A phenylalanine set in a loop, among asparagines and a lysine, was the landmark of the site on the target, the L-cystine import ATP-binding protein TcyN. The starting design was a 70-residue helical minibinder.

Target sequence: MLELKNIKLSYGSTQILNGVDLSVKRGDVVSIIGPSGTGKTTLLKCINYLVKPASGTIAFDKIKMDYQQADKNAIQAIRLRTAMVFQQFNVFKNMTVIQNVMDPLVVVQRKSKDEARAIAKQELERVGLSDKLDNYPSQLSGGQLQRTGIARALAVKPDVMLFDEPTSSLDPELVGEVLKVIKDVTSSGITSLLVTHEMQFAKNISNRIVFMDRGVVAADGSPAEIFESPSNPRLAQFLSSEHSLQ

Starting binder sequence: DEEERREELYARFAEVLREARREEGEFEVSQSIIDMFLMLFSWFGIPPDEETAERYIKRVKRDLEEEERR

In silico complex, binder last:
């Protein structure tokens, strides 16, 4: 379904991605873990083309693109089939909840407002926000804001969901409600990539765990292989540090 | 048309920065605001180009400052 080869990106003299290779099969739920600053979020942004890698290739089903030879048709095709959920919610404060969810349907997909509203209503019902449609973001908790962002991503009917630390900005009491929604979404069979520090959740919902270290994929395996039998010394050290902090 | 979409994009940037000023009291561009701009570029089919982003930010800051002087 999705294949990244030799993805490289630098900001000035700082290399963020140092040759990332990653294959994702349809229906995979991949959790990406690793120390802060190792390029996890940047990798998700490259897939959605929010950030342009310096080099490398992406294959998405039959669509193949070399990032050094930008192909506007391939870029648009990949953008239409992927959707991102951001750590900081990224909702428009001057729009209601339902208007936020409708927005990409109208702007990107060129749907009528009537069609967009029907889709947005269904997705907001799916994330438990039926009673908040006409509310503004200032009237919502962080958990409700993140569920709005999830509904917005779902509304475009992506082939791949990209979750970027979806609970890291939430008060602890709100984390559980967002994790339940993510679990429901991933259980539907949608291909998902999740950057998270919620290790027990990642273990429970994922069929693959990818450990990123120093801008590369340093380990890639099942939850059992990664969490119970870590063969990579850096991975073992990382997991020991995360366990001690719990 | 393309010009109409660019003006729509400008209006969306202006609203993001206006809300950020209300919350922070300055036109400082946090990572959250940068991510909002990147999302808007993606939605409007514009490549992530730093020079283009800087032009929109400068234009919005100038226009919002003039609006406040009125």

Structures and effects alike were computed, not measured, with each effect coming from a comparison of predicted interfaces. The binder's first helix ran past target Phe92, Lys93, Asn94 and Asp103. Its second helix laid Met36, Met39, Leu40 and Trp43 against the same phenylalanine, and the loop that followed reached target Tyr49, Leu50 and Val51. Every mutation was made in the binder, on the best design so far, here called the working design.

In the D35V+L38W variant, the predicted bond with the target was far weaker than in the starting design. In the binder's second helix, Asp35 had formed a salt bridge with target Lys45, and Leu38 had rested on target Leu50. The variant could not be placed reliably. Lost charge pairing or an oversized tryptophan might have been responsible.

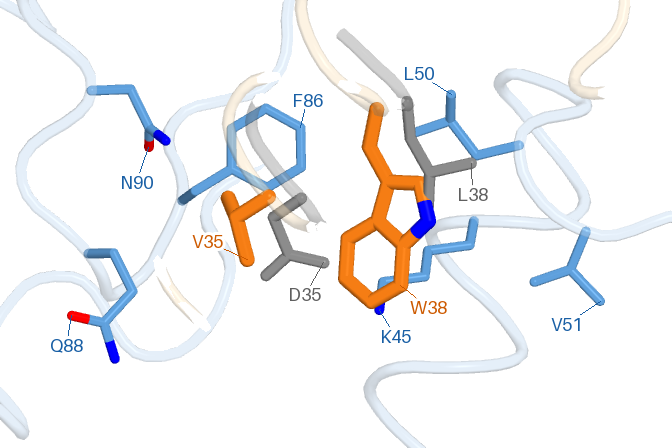
D35V+L38W beside target Lys45, Leu50 and Phe86, with old side chains in gray, new ones in orange and target residues in blue. Each close-up shows one of several predicted models, with close polar atoms joined by dashes; the text follows the consensus of the predictions, so the two can differ.

With R5Q+R12F, the binder was predicted to bind much more loosely, and its position became uncertain. On the first helix, Arg5 had sat near the like-charged target Arg110, while Arg12 had paired with target Asp103. Glutamine should have eased a repulsion, so the loss of the Arg12 salt bridge was the likelier cause.

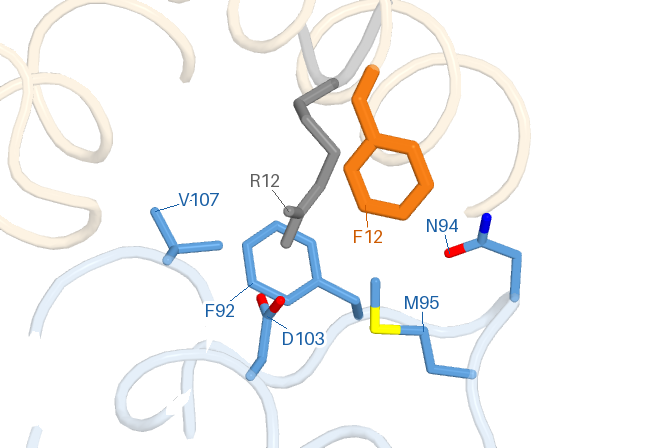
R12F, laid onto the earlier design's pose, near target Phe92, Met95 and Asp103.

E23N+L40Y was evaluated next, and the result was a far looser binder in the model. Binder Glu23 had made a salt bridge with target Lys93, and binder Leu40 had touched target Phe92. No dependable arrangement emerged, so the cost of removing the charge could not be separated from that of enlarging the leucine.

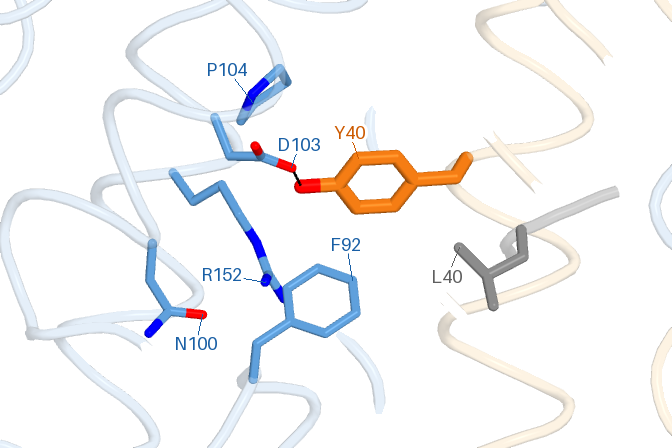
L40Y among target Phe92, Asp103, Pro104 and Arg152.

The binder was then changed by D35Y+M39L, and predicted binding was impaired. Tyr35 gave up the salt bridge to target Lys45, lay along target Phe86, Gln87 and Gln88, and hydrogen-bonded to Gln87 and, through a backbone contact, Asn90. Binder Leu39 kept methionine's contacts with target Phe86 and Asn90 but lost Phe92 and Arg152, perhaps for lack of reach. Gains elsewhere, including a salt bridge from binder Glu4 to target Arg110, did not compensate.

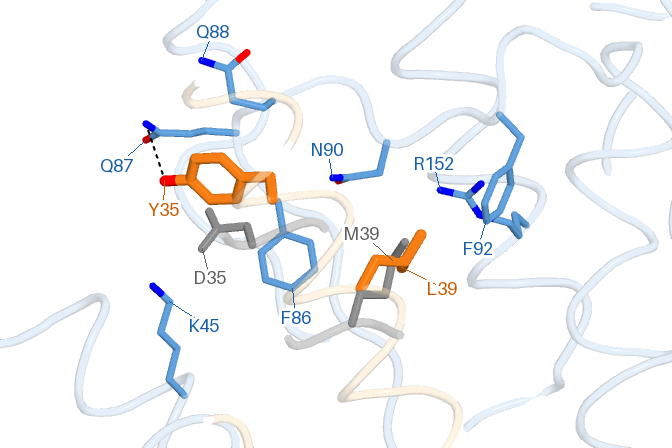
D35Y+M39L with target Lys45, Phe86, Gln87, Phe92 and Arg152.

The model suggested that E19N left recognition of the target about unchanged. On the binder's first helix, asparagine leaned against target Lys93 as glutamate had, so the charge seemed dispensable in this setting. Glu19 was retained.

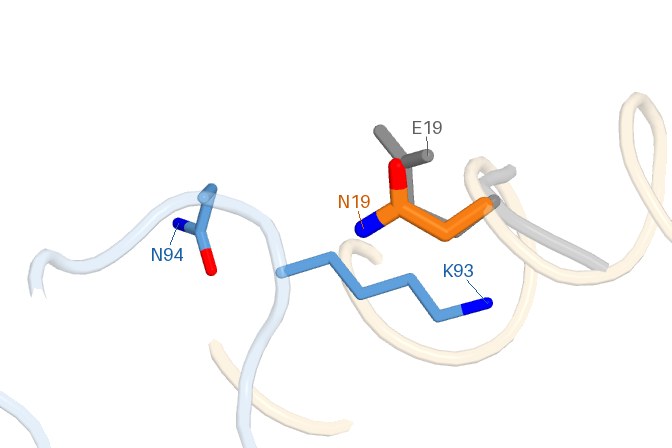
E19N next to target Lys93 and Asn94.

The binder with S32I+S42L was expected to bind far less avidly than the working design. Both serines belonged to the second helix, where Ser32 had touched target Gln88 and Ser42 had hydrogen-bonded to target Arg79. The model could not settle on a placement. Larger, nonpolar side chains plausibly suited these polar neighbors poorly.

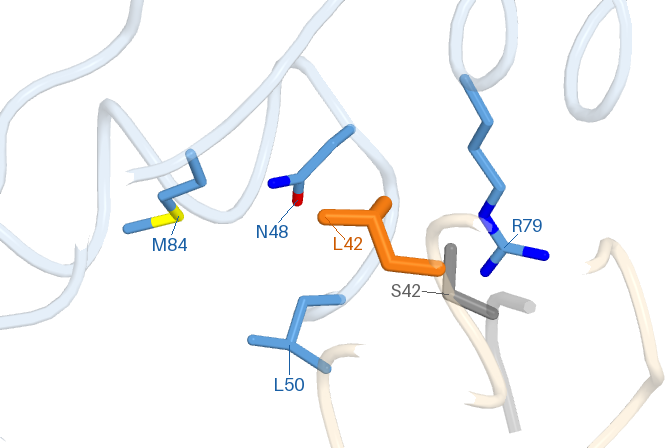
S42L near target Leu50, Arg79 and Met84.

In the G45R+I46L variant, the computed bond with the target was weaker. Both of these binder loop residues had only grazed target Arg79. Arg45 now reached target Gln76, and Leu46 made a backbone hydrogen bond to Arg79, while binder Pro48 lost target Leu50. The contacts did not clearly explain the decline, although losing a flexible glycine may have strained the turn.

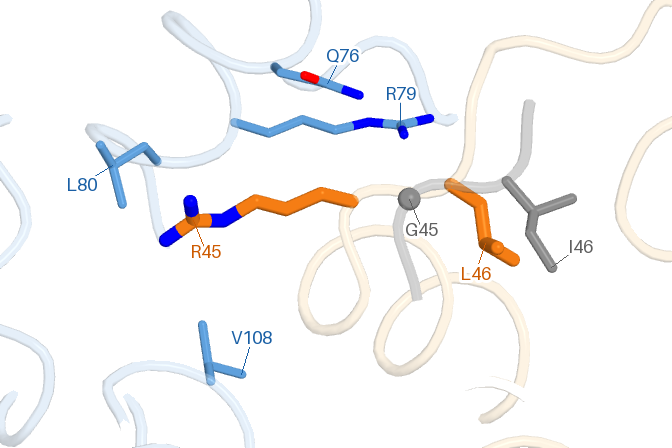
G45R+I46L beside target Gln76 and Arg79.

With S32N+P48A, the binder was predicted to bind more tightly, and this became the working design. Asn32 kept the contact with target Gln88 and added a backbone hydrogen bond with target Asn90. Ala48 left proline's partners, target Tyr49, Leu50 and Val51, and made a backbone hydrogen bond to target Arg79. Binder Pro47 gained target Lys72 and Ile75, while binder Met39 lost target Phe86 and Asn90. The loop had apparently reseated, but neither mutation could be credited alone.

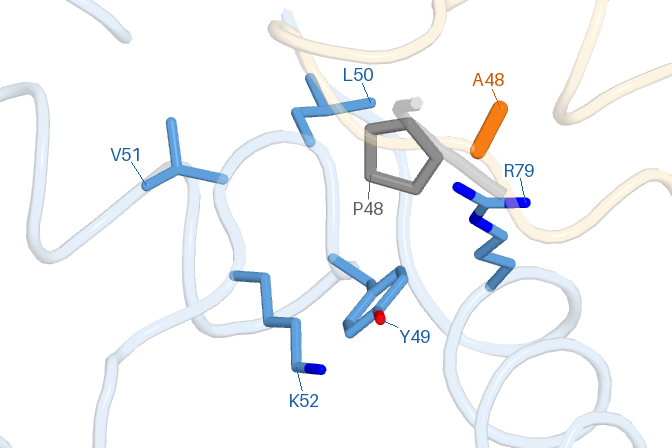
P48A with target Tyr49, Leu50, Val51 and Arg79.

N32V+L40E produced a far looser binder in the model, with no trustworthy placement. Valine replaced the binder asparagine that had engaged target Gln88 and Asn90, and glutamate put a charge where leucine had met target Phe92. Either mismatch of polarity could have been costly.

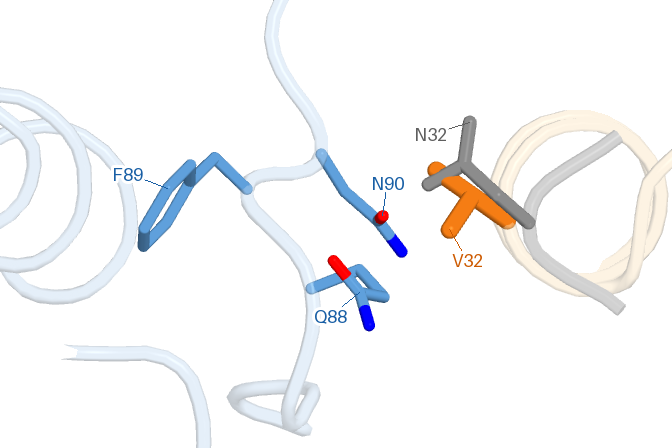
N32V near target Gln88, Phe89 and Asn90.

The change L38K+L40Y was followed by severe impairment of predicted binding. The two binder leucines had covered target Leu50 and Phe92, and without them the complex could not be modelled with confidence. Lysine was probably a poor partner for a nonpolar patch. L40Y had again accompanied a large loss, though again alongside another mutation.

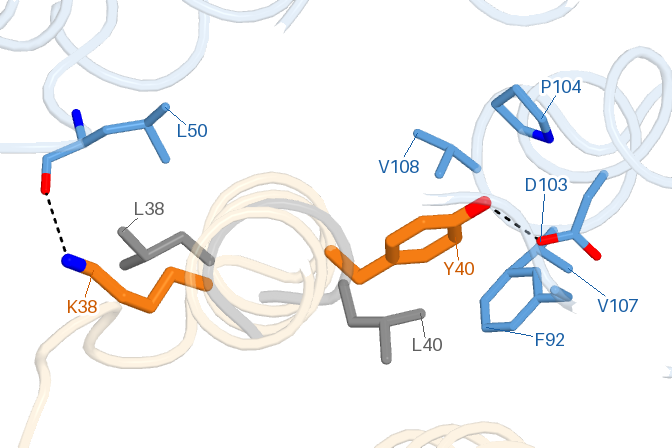
L38K+L40Y with target Leu50, Phe92 and Pro104.

The model suggested that D35H enhanced recognition of the target, and it was carried forward. Binder Asp35 had paired with target Lys45 and touched target Phe86. Histidine kept the Phe86 contact and hydrogen-bonded to both Lys45 and target Gln88. Binder Glu50 also met Lys45, while binder Asp49 left target Lys52. A polar side chain with a little more reach seemed to suit this spot.

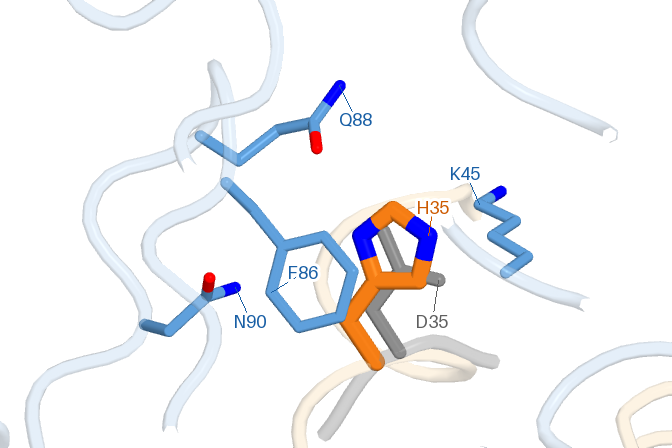
D35H among target Lys45, Phe86, Gln88 and Asn90.

The binder with R12E+E19T was expected to bind far less avidly. Glu12 turned the salt bridge with target Asp103 into a meeting of like charges. In the working design, binder Glu19 had been hydrogen-bonding to the backbone of target Lys93 and Asn94, whereas threonine merely touched Lys93. The charge reversal was the more obvious suspect.

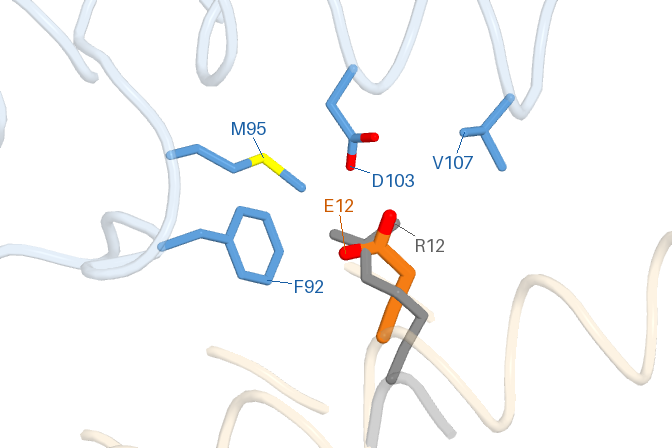
R12E facing target Asp103, with Phe92 and Met95 nearby.

In the E19Y+E23A variant, the predicted bond with the target was much weaker. Tyr19 still lay against target Lys93 and Asn94 but made no hydrogen bonds to their backbone. Ala23 lost the Lys93 salt bridge and had no lasting contact, and binder His35 lost its hydrogen bond to target Gln88. Removing both acids beside the lysine probably loosened the first helix.

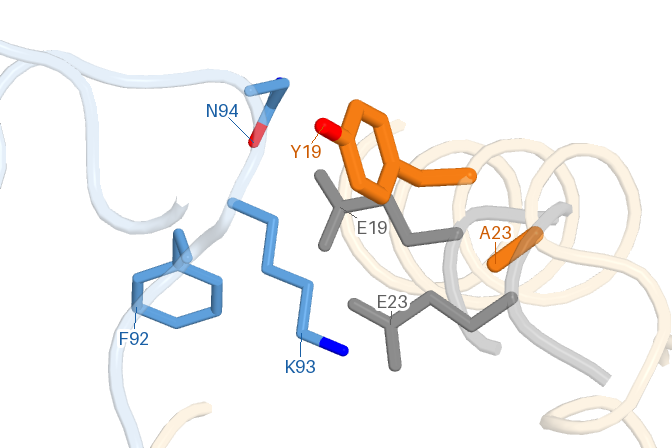
E19Y+E23A alongside target Phe92, Lys93 and Asn94.

With E19R+A48K, the binder was predicted to bind much more loosely. Arg19 lost glutamate's hydrogen bonds and its contact with target Asn94, and brought a positive charge up to target Lys93. Binder Lys48 kept the backbone hydrogen bond to target Arg79 but also added positive charge near it. Repulsion at either place might have contributed.

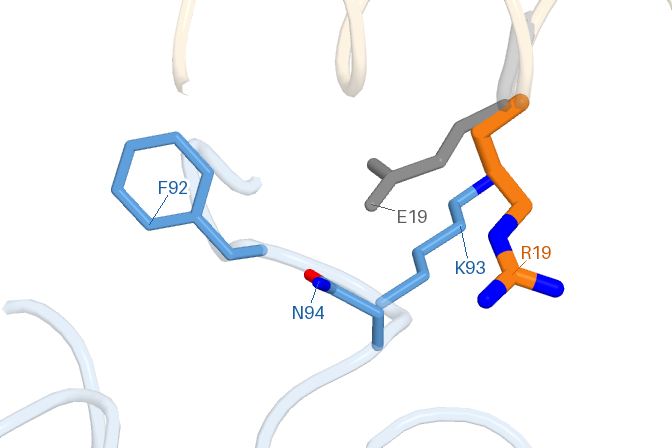
E19R next to target Lys93 and Asn94.

E24N+F44Y gave a tighter binder in the model and became the working design. Position 24, on the binder's first helix, had no steady contact with the target before or after. Tyr44, at the end of the second helix, rested on target Val107 just as phenylalanine had. The contacts did not explain the gain.

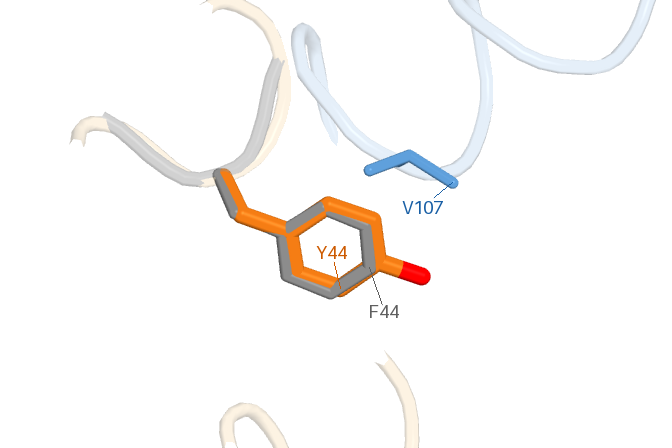
F44Y against target Val107.

The binder was changed by R12Q, and predicted binding was sharply impaired. Glutamine lost the salt bridge with target Asp103 and only brushed that residue, Phe92 and Met95. Binder Val16 lost target Phe92, and binder Asn32 lost target Gln88 and Asn90, although binder His35 and Met39 gained target Phe89. This single mutation isolated Arg12 and suggested that its charge pair helped to position the whole binder.

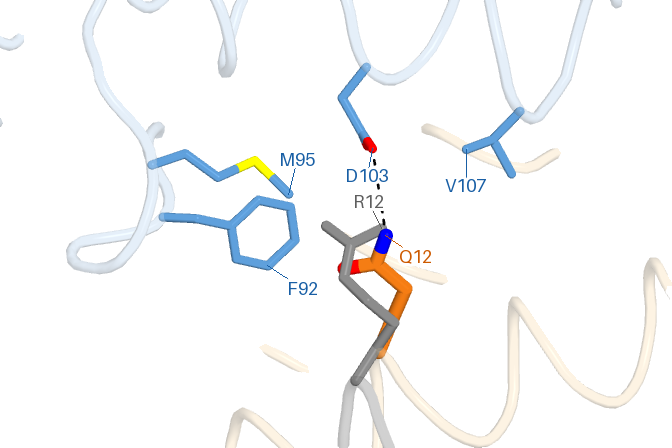
R12Q near target Phe92, Met95 and Asp103.

The model suggested that H35E made little difference to recognition, and histidine was kept. Binder Glu35 preserved the contact with target Phe86 but traded the hydrogen bonds to target Lys45 and Gln88 for one to target Asn90. This position evidently had more than one workable set of polar partners.

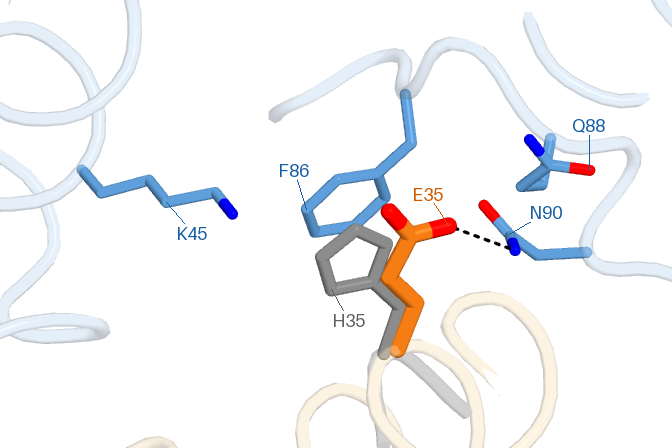
H35E among target Lys45, Phe86, Gln88 and Asn90.

The best design overall carried E24N+S32N+D35H+F44Y+P48A. It was predicted to bind far better than the starting design, and its interface was modelled with confidence.

Final binder sequence: DEEERREELYARFAEVLREARRENGEFEVSQNIIHMFLMLFSWYGIPADEETAERYIKRVKRDLEEEERR

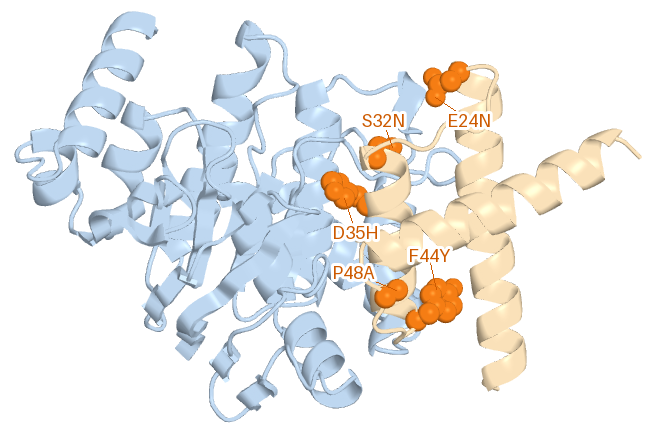
The whole final complex, with the target in pale blue, the binder in pale orange and the side chains that differ from the start as orange spheres.

The predictions favored a nonpolar core around target Phe92, supplied by binder Val16, Met36, Met39, Leu40 and Trp43. The tryptophan also reached target Asp103, Pro104, Val108 and Arg152, though it was never varied. At the edges, binder Leu38 covered target Leu50, and an aromatic ring at position 44 covered target Val107.

Around that core, the clearest preference was for arginine at binder position 12, opposite target Asp103. Glutamate at 23 paired with target Lys93, and glutamate or asparagine served at 19. The polar stretch around target Gln88 and Asn90 was suited by asparagine at binder 32 and by a medium-sized polar residue, histidine or glutamate, at 35. The favored binder loop, with alanine at 48, met target Arg79 through backbone hydrogen bonds.

The predictions argued most firmly against removing or reversing the charge at binder position 12. On the weaker evidence of paired mutations, they also disfavored nonpolar residues at 32 and 42, charge or extra bulk at 38 and 40, replacing Gly45, and stripping the acids that face target Lys93 or putting a positive charge there.